# Side-chain changes in a minibinder against a DUF448 domain-containing protein

The target is a DUF448 domain-containing protein from an Actinomycetes bacterium.

Target sequence: MQVVRTCVACRKACDVSSDLIRVVLVAGVLTPSKSSQGRGAWLHIGCVRQAIARQSFRATFKSHEKFDAQELENLLNELDAKDMTQK

Starting binder: SSSSSSAENAKKVNAYSDNIAELADVARDLLKDAKAVDKKDKKKRFEIKDITEDVKEHLSDTLKNAREDGLGKLVEGKVKAAMKIADKVIKLL

A model of the two together, with the target as the first chain:
Amino acid sequence: MQVVRTCVACRKACDVSSDLIRVVLVAGVLTPSKSSQGRGAWLHIGCVRQAIARQSFRATFKSHEKFDAQELENLLNELDAKDMTQK
Amino acid sequence: SSSSSSAENAKKVNAYSDNIAELADVARDLLKDAKAVDKKDKKKRFEIKDITEDVKEHLSDTLKNAREDGLGKLVEGKVKAAMKIADKVIKLL
Repeated sequence: MQVVRTCVACRKACDVSSDLIRVVLVAGVLTPSKSSQGRGAWLHIGCVRQAIARQSFRATFKSHEKFDAQELENLLNELDAKDMTQK
Repeated sequence: SSSSSSAENAKKVNAYSDNIAELADVARDLLKDAKAVDKKDKKKRFEIKDITEDVKEHLSDTLKNAREDGLGKLVEGKVKAAMKIADKVIKLL
């Protein structure tokens, strides 16, 4: 665990492991990204709902506009479906 | 102190410092927006102020978390400097 980033939701410094994801803004859509280029927000996967509810992304992306969170919601729904199937 | 604790602390200080620097950069961008906004545009002025208050909240929480990690003394100067920029934005609005 070599890289540490600050989560935008809980604002703690955490190792970038399987629990931390990066999100970028693409045409108003909050989009998961593997790239570290450009302005992005790091956060725990478990903090995604909090970040959306509290609009934790506004400071990072300097925008009061409503962000489209559908891709993040889809990611969370996909993870929840995996957890429920438990195979 | 233990080497894993010391090495982890150094990485955390770097992460907090990088985040604080990014928030300071956002605050500087907001300062430009606050100087440029049409004073009759109450909606835009409120939006700039609201985002700036988000920046301040992030800075405050970052300091709180750094203090919980035992690292508050190492980053509080940077937080205070970034807060001053955000305060300037709000004062213009």

All structures and binding outcomes described here are computed predictions, with no affinity measurements behind them.

## 1. Y16W/E22M

Y16W/E22M leaves predicted affinity about level with the starting design, which remains the current lead. On binder helix 1, Tyr16 lies against target Lys12 and Ala13 and hydrogen-bonds to the Ala13 backbone. Trp16 keeps only the packing with Ala13. Binder Met22 gives up the salt bridge from Glu22 to target Arg39 and instead rests against target Arg39 and Thr60, which may offset the lost polar contacts.

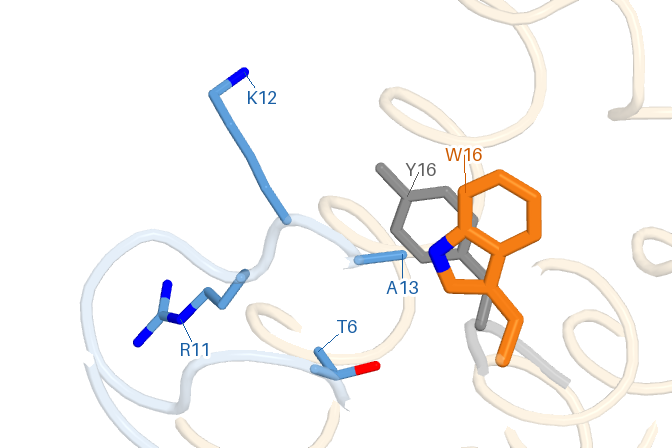
Y16W beside target Thr6, Arg11, Lys12 and Ala13, with the old side chain in gray, the new one in orange and target residues in blue. Throughout, dashed lines are the polar contacts of just the one model drawn; the discussion ignores those that don't recur across predictions.

## 2. K11F/Y16V

Computed binding is essentially unchanged by K11F/Y16V, and neither change is kept. On helix 1, binder Lys11 contacts target Val4, whereas Phe11 meets target Gln2. The short Val16 has no hydroxyl to bond with the target backbone and only grazes Ala13. A new salt bridge between binder Glu57 and target Arg11 may compensate for the thinner packing.

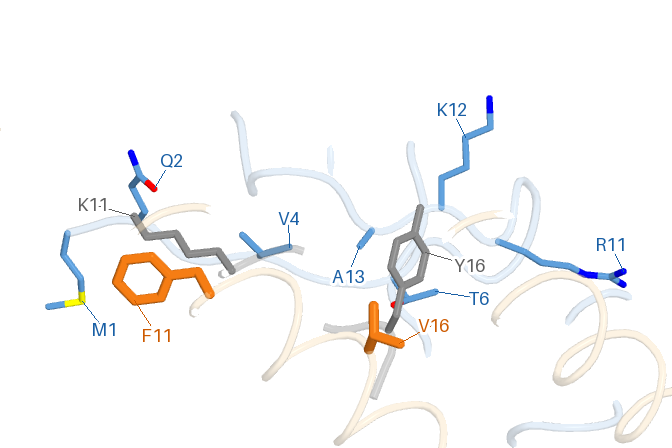
K11F and Y16V with nearby target residues, including Gln2, Val4, Lys12 and Ala13.

## 3. Y16F/H58D

The Y16F/H58D mutant is predicted to bind about as well as the current lead and is set aside. Binder Phe16 loses the tyrosine's hydrogen bond but keeps a ring against target Thr6 and Ala13. On helix 2, Asp58 replaces the hydrogen bond from His58 to target Arg11 with a salt bridge and no longer reaches target Ala59. Gains and losses appear to balance.

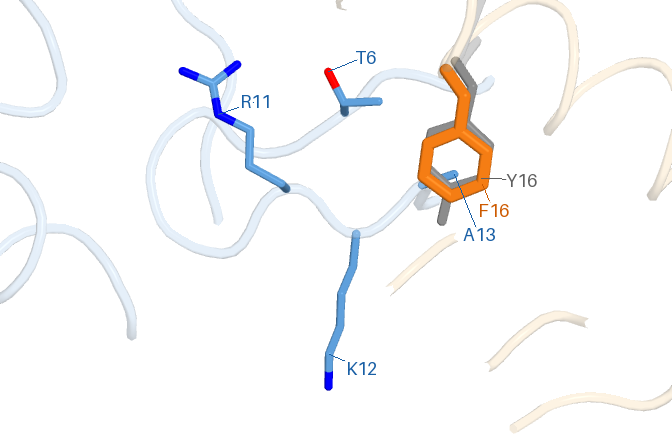
Y16F next to target Thr6, Arg11, Lys12 and Ala13.

## 4. E22Y/V55W

Predicted affinity decreases with E22Y/V55W, so the starting design stays. In that design, binder Glu22 pairs with target Arg39, and Val55 on helix 2 sits against target Ala59. The mutant cannot be placed reliably on the target, leaving its contacts unknown. The large aromatic rings may crowd the interface, although their separate effects are unresolved.

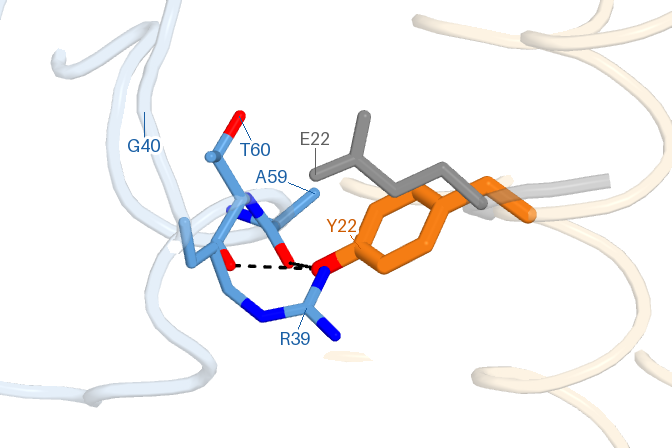
E22Y shown with target Arg39, Gly40, Ala59 and Thr60.

## 5. L30R/I51Q

L30R/I51Q is predicted to bind better and becomes the current lead. Previously, binder Leu30 on helix 1 touches target Lys62, and Ile51 on helix 2 lies along the target loop from Lys62 to His64. Now Arg30 hydrogen-bonds to target His64, and Gln51 rests on target Arg58. Polar side chains plausibly suit this polar patch better than aliphatic ones.

Elsewhere, binder Glu22 gains a hydrogen bond to target Thr60 and binder Glu57 a salt bridge with target Arg54, while binder Asp50 loses its hydrogen bond to His64. The benefit may reflect this wider rearrangement and cannot be assigned to either change alone.

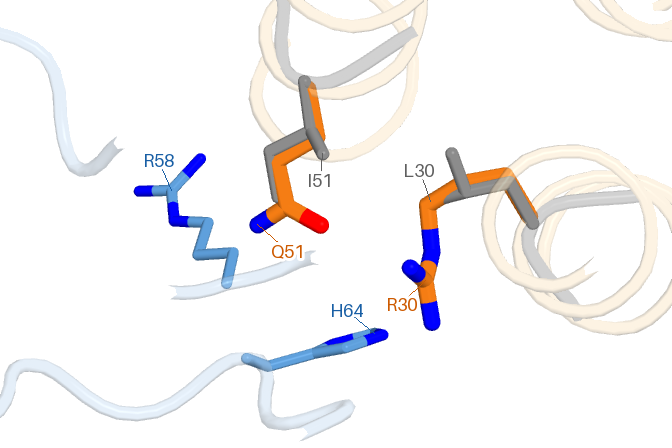
I51Q and L30R near target Arg58 and His64, with the old binder superimposed on the new pose.

## 6. N19D/H58N

With N19D/H58N, computed binding goes up, and both changes are carried forward. On helix 1, binder Asn19 simply touches target Thr6. Asp19 keeps that contact, hydrogen-bonds to Thr6 and forms a salt bridge with target Arg11. On helix 2, Asn58 stays against Arg11 without the hydrogen bond that His58 makes. Pairing a carboxylate with the positive arginine is a likely source of the gain, though Asp19 is not tested alone.

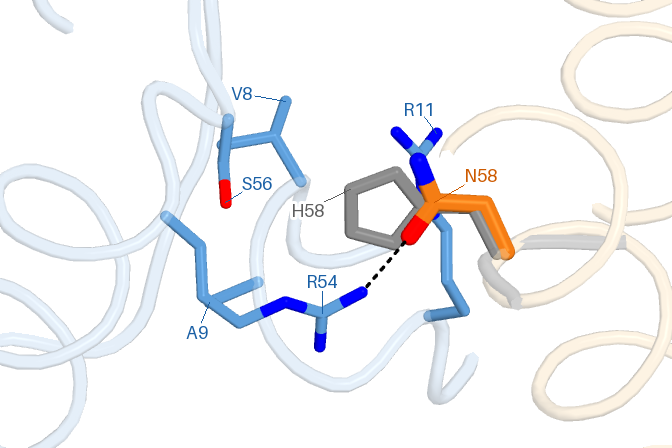
H58N among target Val8, Ala9, Arg11, Arg54 and Ser56.

## 7. D33N/E57Q

D33N/E57Q is expected to make little difference and is not adopted. Binder Asp33 on helix 1 has no stable partner in the current lead, whereas Asn33 hydrogen-bonds to target His64. On helix 2, neutral Gln57 loses the salt bridge from Glu57 to target Arg54 and merely brushes that residue. The two effects may cancel, or both may be small.

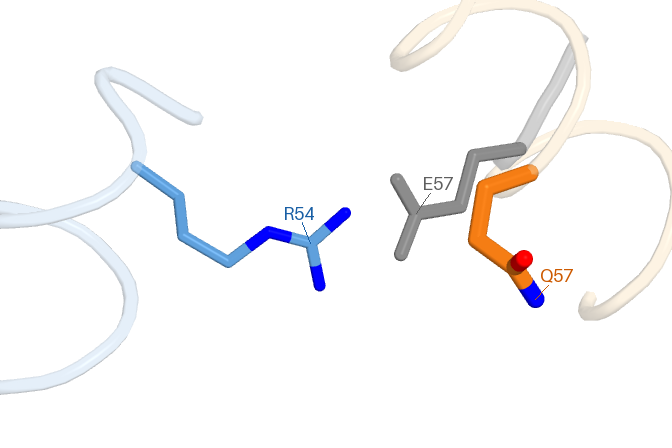
E57Q beside target Arg54.

## 8. A15Q/L23Y

The A15Q/L23Y mutant is predicted to bind far worse and is discarded. Both positions are on helix 1, where binder Ala15 fits against target Val4 and Arg5, and Leu23 against target Arg11. No dependable model of the mutant complex emerges. Alanine's methyl group lets a helix approach a strand closely, so glutamine may be too long here, but the bulkier Tyr23 could also be responsible.

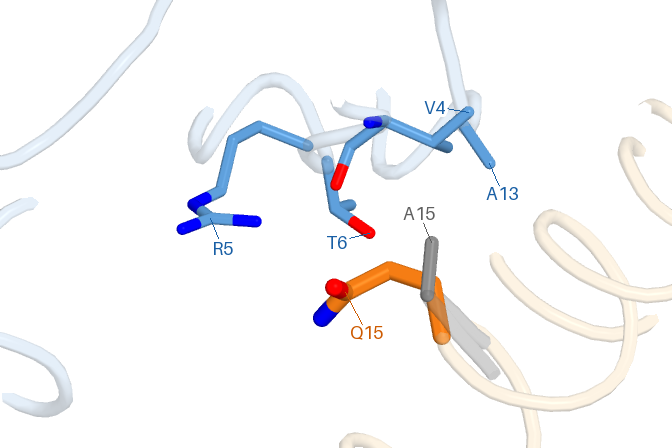
A15Q with target Val4, Arg5, Thr6 and Ala13.

## 9. V26I/K44Q

V26I/K44Q is expected to hurt binding, and the current lead stands. On helix 1, binder Ile26 touches target Ala59 just as Val26 does, and neither Lys44 nor Gln44 on helix 2 engages the target consistently. However, binder Glu22 loses its hydrogen bonds to target Thr60. The larger β-branched side chain may nudge the helix without finding a new partner.

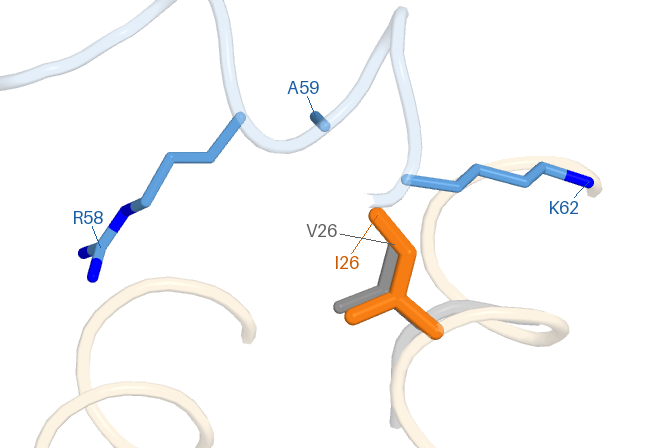
V26I near target Arg58, Ala59 and Lys62.

## 10. S3R/Y16W

Computed binding goes down sharply with S3R/Y16W, which is not retained. Binder Ser3, at the start of helix 1, makes no lasting target contact, while Tyr16 lies against target Thr6, Lys12 and Ala13. The mutant's placement is too uncertain for contacts to explain the drop. Because Trp16 is tolerated in mutant 1, the cause may be the altered background or the added positive charge of Arg3 against a basic target.

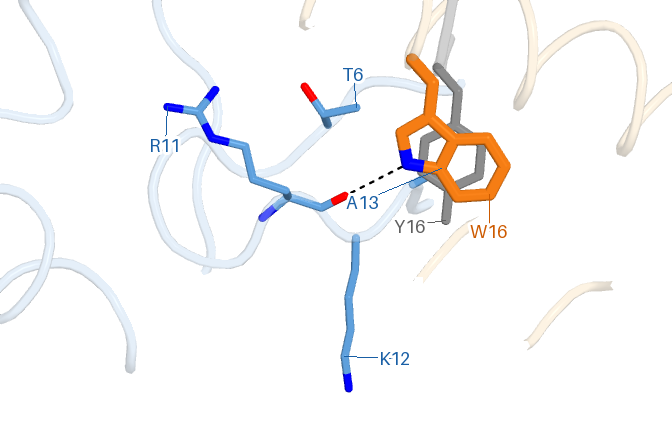
Y16W alongside target Thr6, Arg11, Lys12 and Ala13.

## 11. D19F/D29R

For D19F/D29R, predicted affinity decreases, so both helix 1 aspartates stay. Binder Phe19 spreads over target Thr6, Val8, Arg11 and Ala59 but forfeits the hydrogen bond to Thr6 and the salt bridge with Arg11. Binder Arg29 lies against target Lys62, which Asp29 scarcely reaches, bringing like charges together. Binder Glu22 also loses its hydrogen bonds to target Thr60. Broader packing and a new salt bridge from binder Asp61 to Arg11 apparently do not repay these costs.

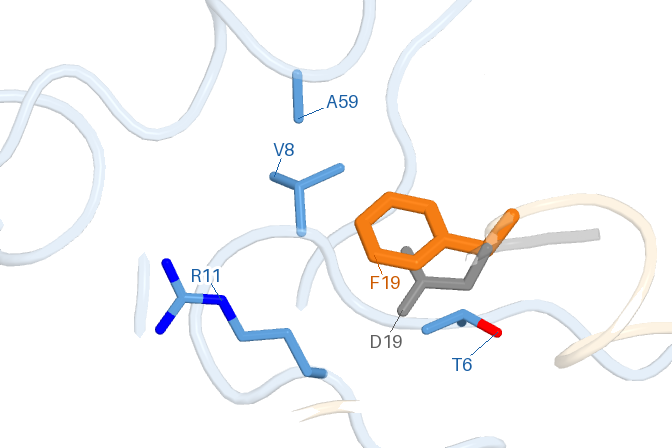
D19F among target Thr6, Val8, Arg11 and Ala59.

## 12. V26F/V75I

Predicted affinity increases greatly with V26F/V75I, making this mutant the current lead. Binder Val26 reaches only target Ala59, whereas Phe26 spans target Arg58, Ala59 and His64. The flat ring probably fills space between the target helix and the following loop, which isoleucine does not span in mutant 9. Position 75 on binder helix 3 has no persistent target contact before or after. The contacts therefore point to Phe26, although Ile75 could contribute through the binder's own fold.

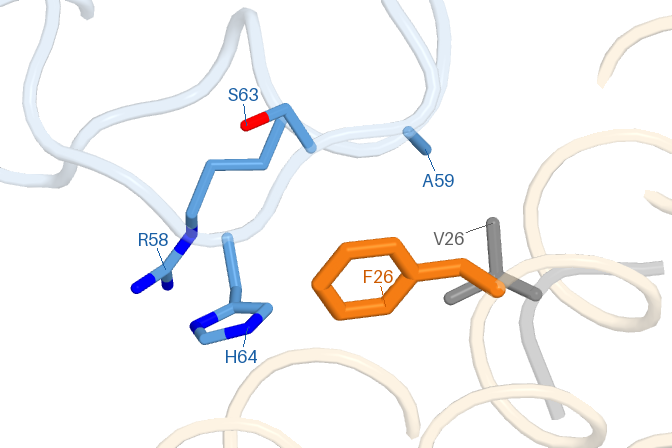
V26F with target Arg58, Ala59, Ser63 and His64.

## 13. Y16L/Q51I

Y16L/Q51I is predicted to bind worse and is dropped. Binder Leu16 still touches target Ala13 but loses the tyrosine's backbone hydrogen bond and its packing with target Thr6 and Lys12. The salt bridge from binder Asp69 to Lys12 also disappears. Binder Ile51 contacts target His64 as Gln51 does, so the visible losses center on position 16. Tyr16 may matter more here than in the starting design, or the loss of polarity at 51 may carry its own cost.

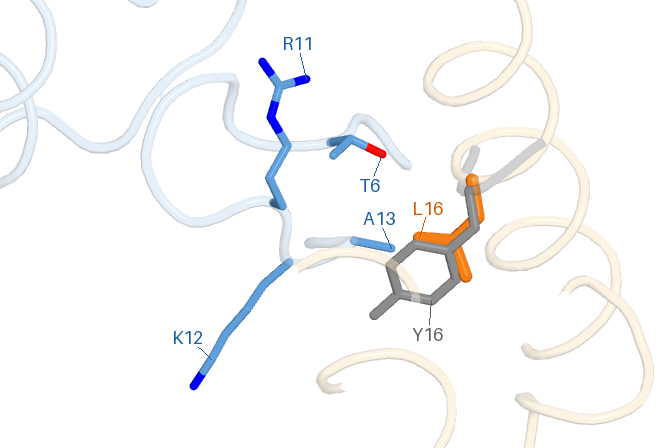
Y16L beside target Thr6, Arg11, Lys12 and Ala13.

## 14. E22W/N65T

E22W/N65T is expected to hurt binding severely, and neither change is kept. Binder Glu22 hydrogen-bonds to both the side chain and backbone of target Thr60. Trp22 bonds to the backbone of target Ala59 and Thr60 and touches Arg39 and Lys62, but offers these basic residues no negative charge.

On helix 2, binder Asn65 bonds to the backbone of target Cys10 and Arg11, while the shorter Thr65 loses the bond to Cys10. Binder Tyr16 and Leu23 also part from target Lys12 and Arg11, respectively. The fit around this loop seems to loosen, though the contacts only partly explain so large a drop.

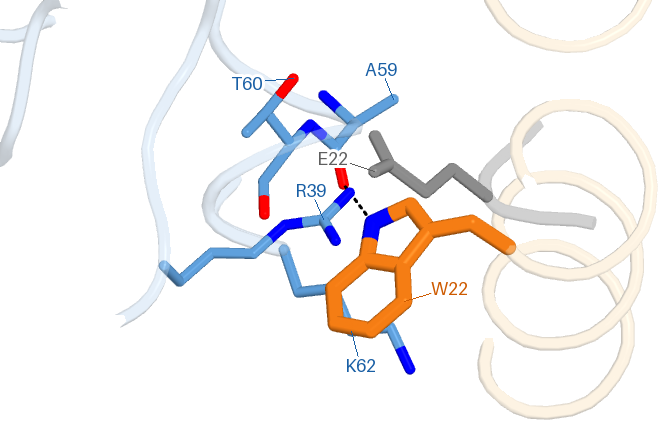
E22W near target Arg39, Ala59, Thr60 and Lys62.

## 15. Y16T/Q51L

With Y16T/Q51L, computed binding goes down, leaving the current lead in place. Binder Thr16 only skims target Thr6 and Ala13, and its hydroxyl does not reproduce the tyrosine's backbone hydrogen bond. Binder Asp69 again loses its salt bridge with target Lys12. Leu51 keeps the contact with target His64 and adds target Arg58. As in mutant 13, a smaller residue at 16 comes with an aliphatic one at 51, so their effects cannot be separated.

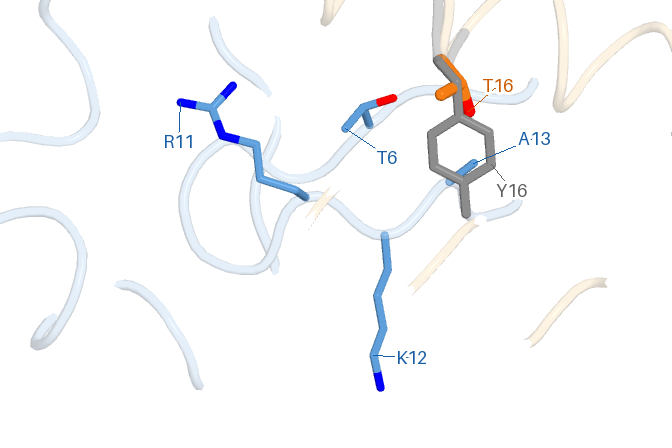
Y16T next to target Thr6, Arg11, Lys12 and Ala13.

## 16. K12Q/N65E

The K12Q/N65E mutant is predicted to bind much worse and is not carried forward. In the current lead, binder Lys12 on helix 1 touches target Ala13, and binder Asn65 bonds to the backbone of target Cys10 and Arg11. The mutant yields no trustworthy bound arrangement. Unlike asparagine, a charged glutamate cannot donate hydrogen bonds to backbone carbonyls, which is a possible explanation, but Gln12 may also contribute.

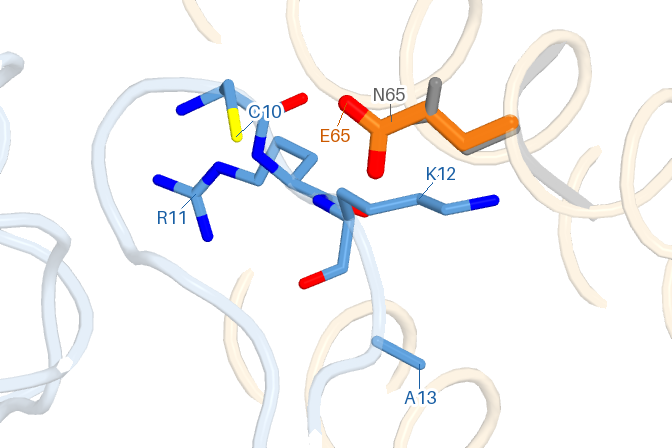
N65E with target Cys10, Arg11, Lys12 and Ala13, the mutant superimposed on the earlier design's pose.

## Final design and target preferences

The best design is mutant 12, which carries N19D/V26F/L30R/I51Q/H58N/V75I. It is predicted to bind far better than the starting design, and its interface is modelled with confidence.

Final binder: SSSSSSAENAKKVNAYSDDIAELADFARDRLKDAKAVDKKDKKKRFEIKDQTEDVKENLSDTLKNAREDGLGKLIEGKVKAAMKIADKVIKLL

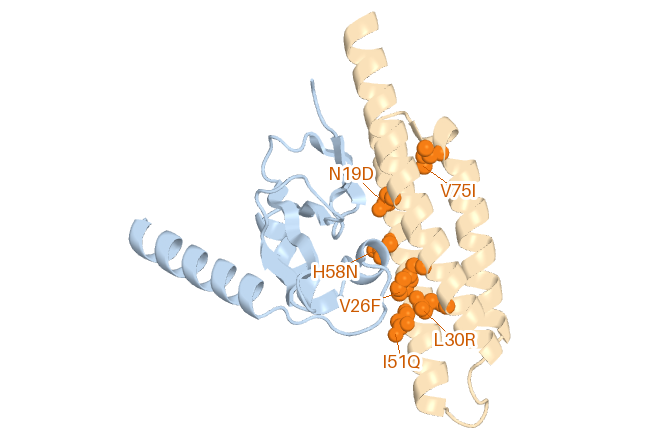
The whole final complex, with the target in pale blue, the binder in pale orange and side chains that differ from the start as orange spheres.

The predictions favor a binder that meets this basic target with acidic side chains. Binder Asp19 pairs with target Arg11, Asp25 with target Lys62, Asp54 with target Arg54 and Arg58, and Asp69 with target Lys12. Around target Arg58, Ala59 and His64, they favor an aromatic ring at binder position 26, accompanied by polar Arg30 and Gln51.

Hydrogen bonds to the target backbone also appear worth preserving, from binder Tyr16 to Ala13, Glu22 to Thr60, and Asn65 to Cys10 and Arg11. Tyr16 and Glu22 are replaceable in some mutants of the starting design, but every later mutant that alters either has lower predicted affinity.

The predictions argue against bulkier residues at binder positions 15, 23 and 55, aromatic rings at 19 and 22, isoleucine at 26, and replacement of Asn65. Because the changes come in pairs, each of these single-position preferences remains an inference.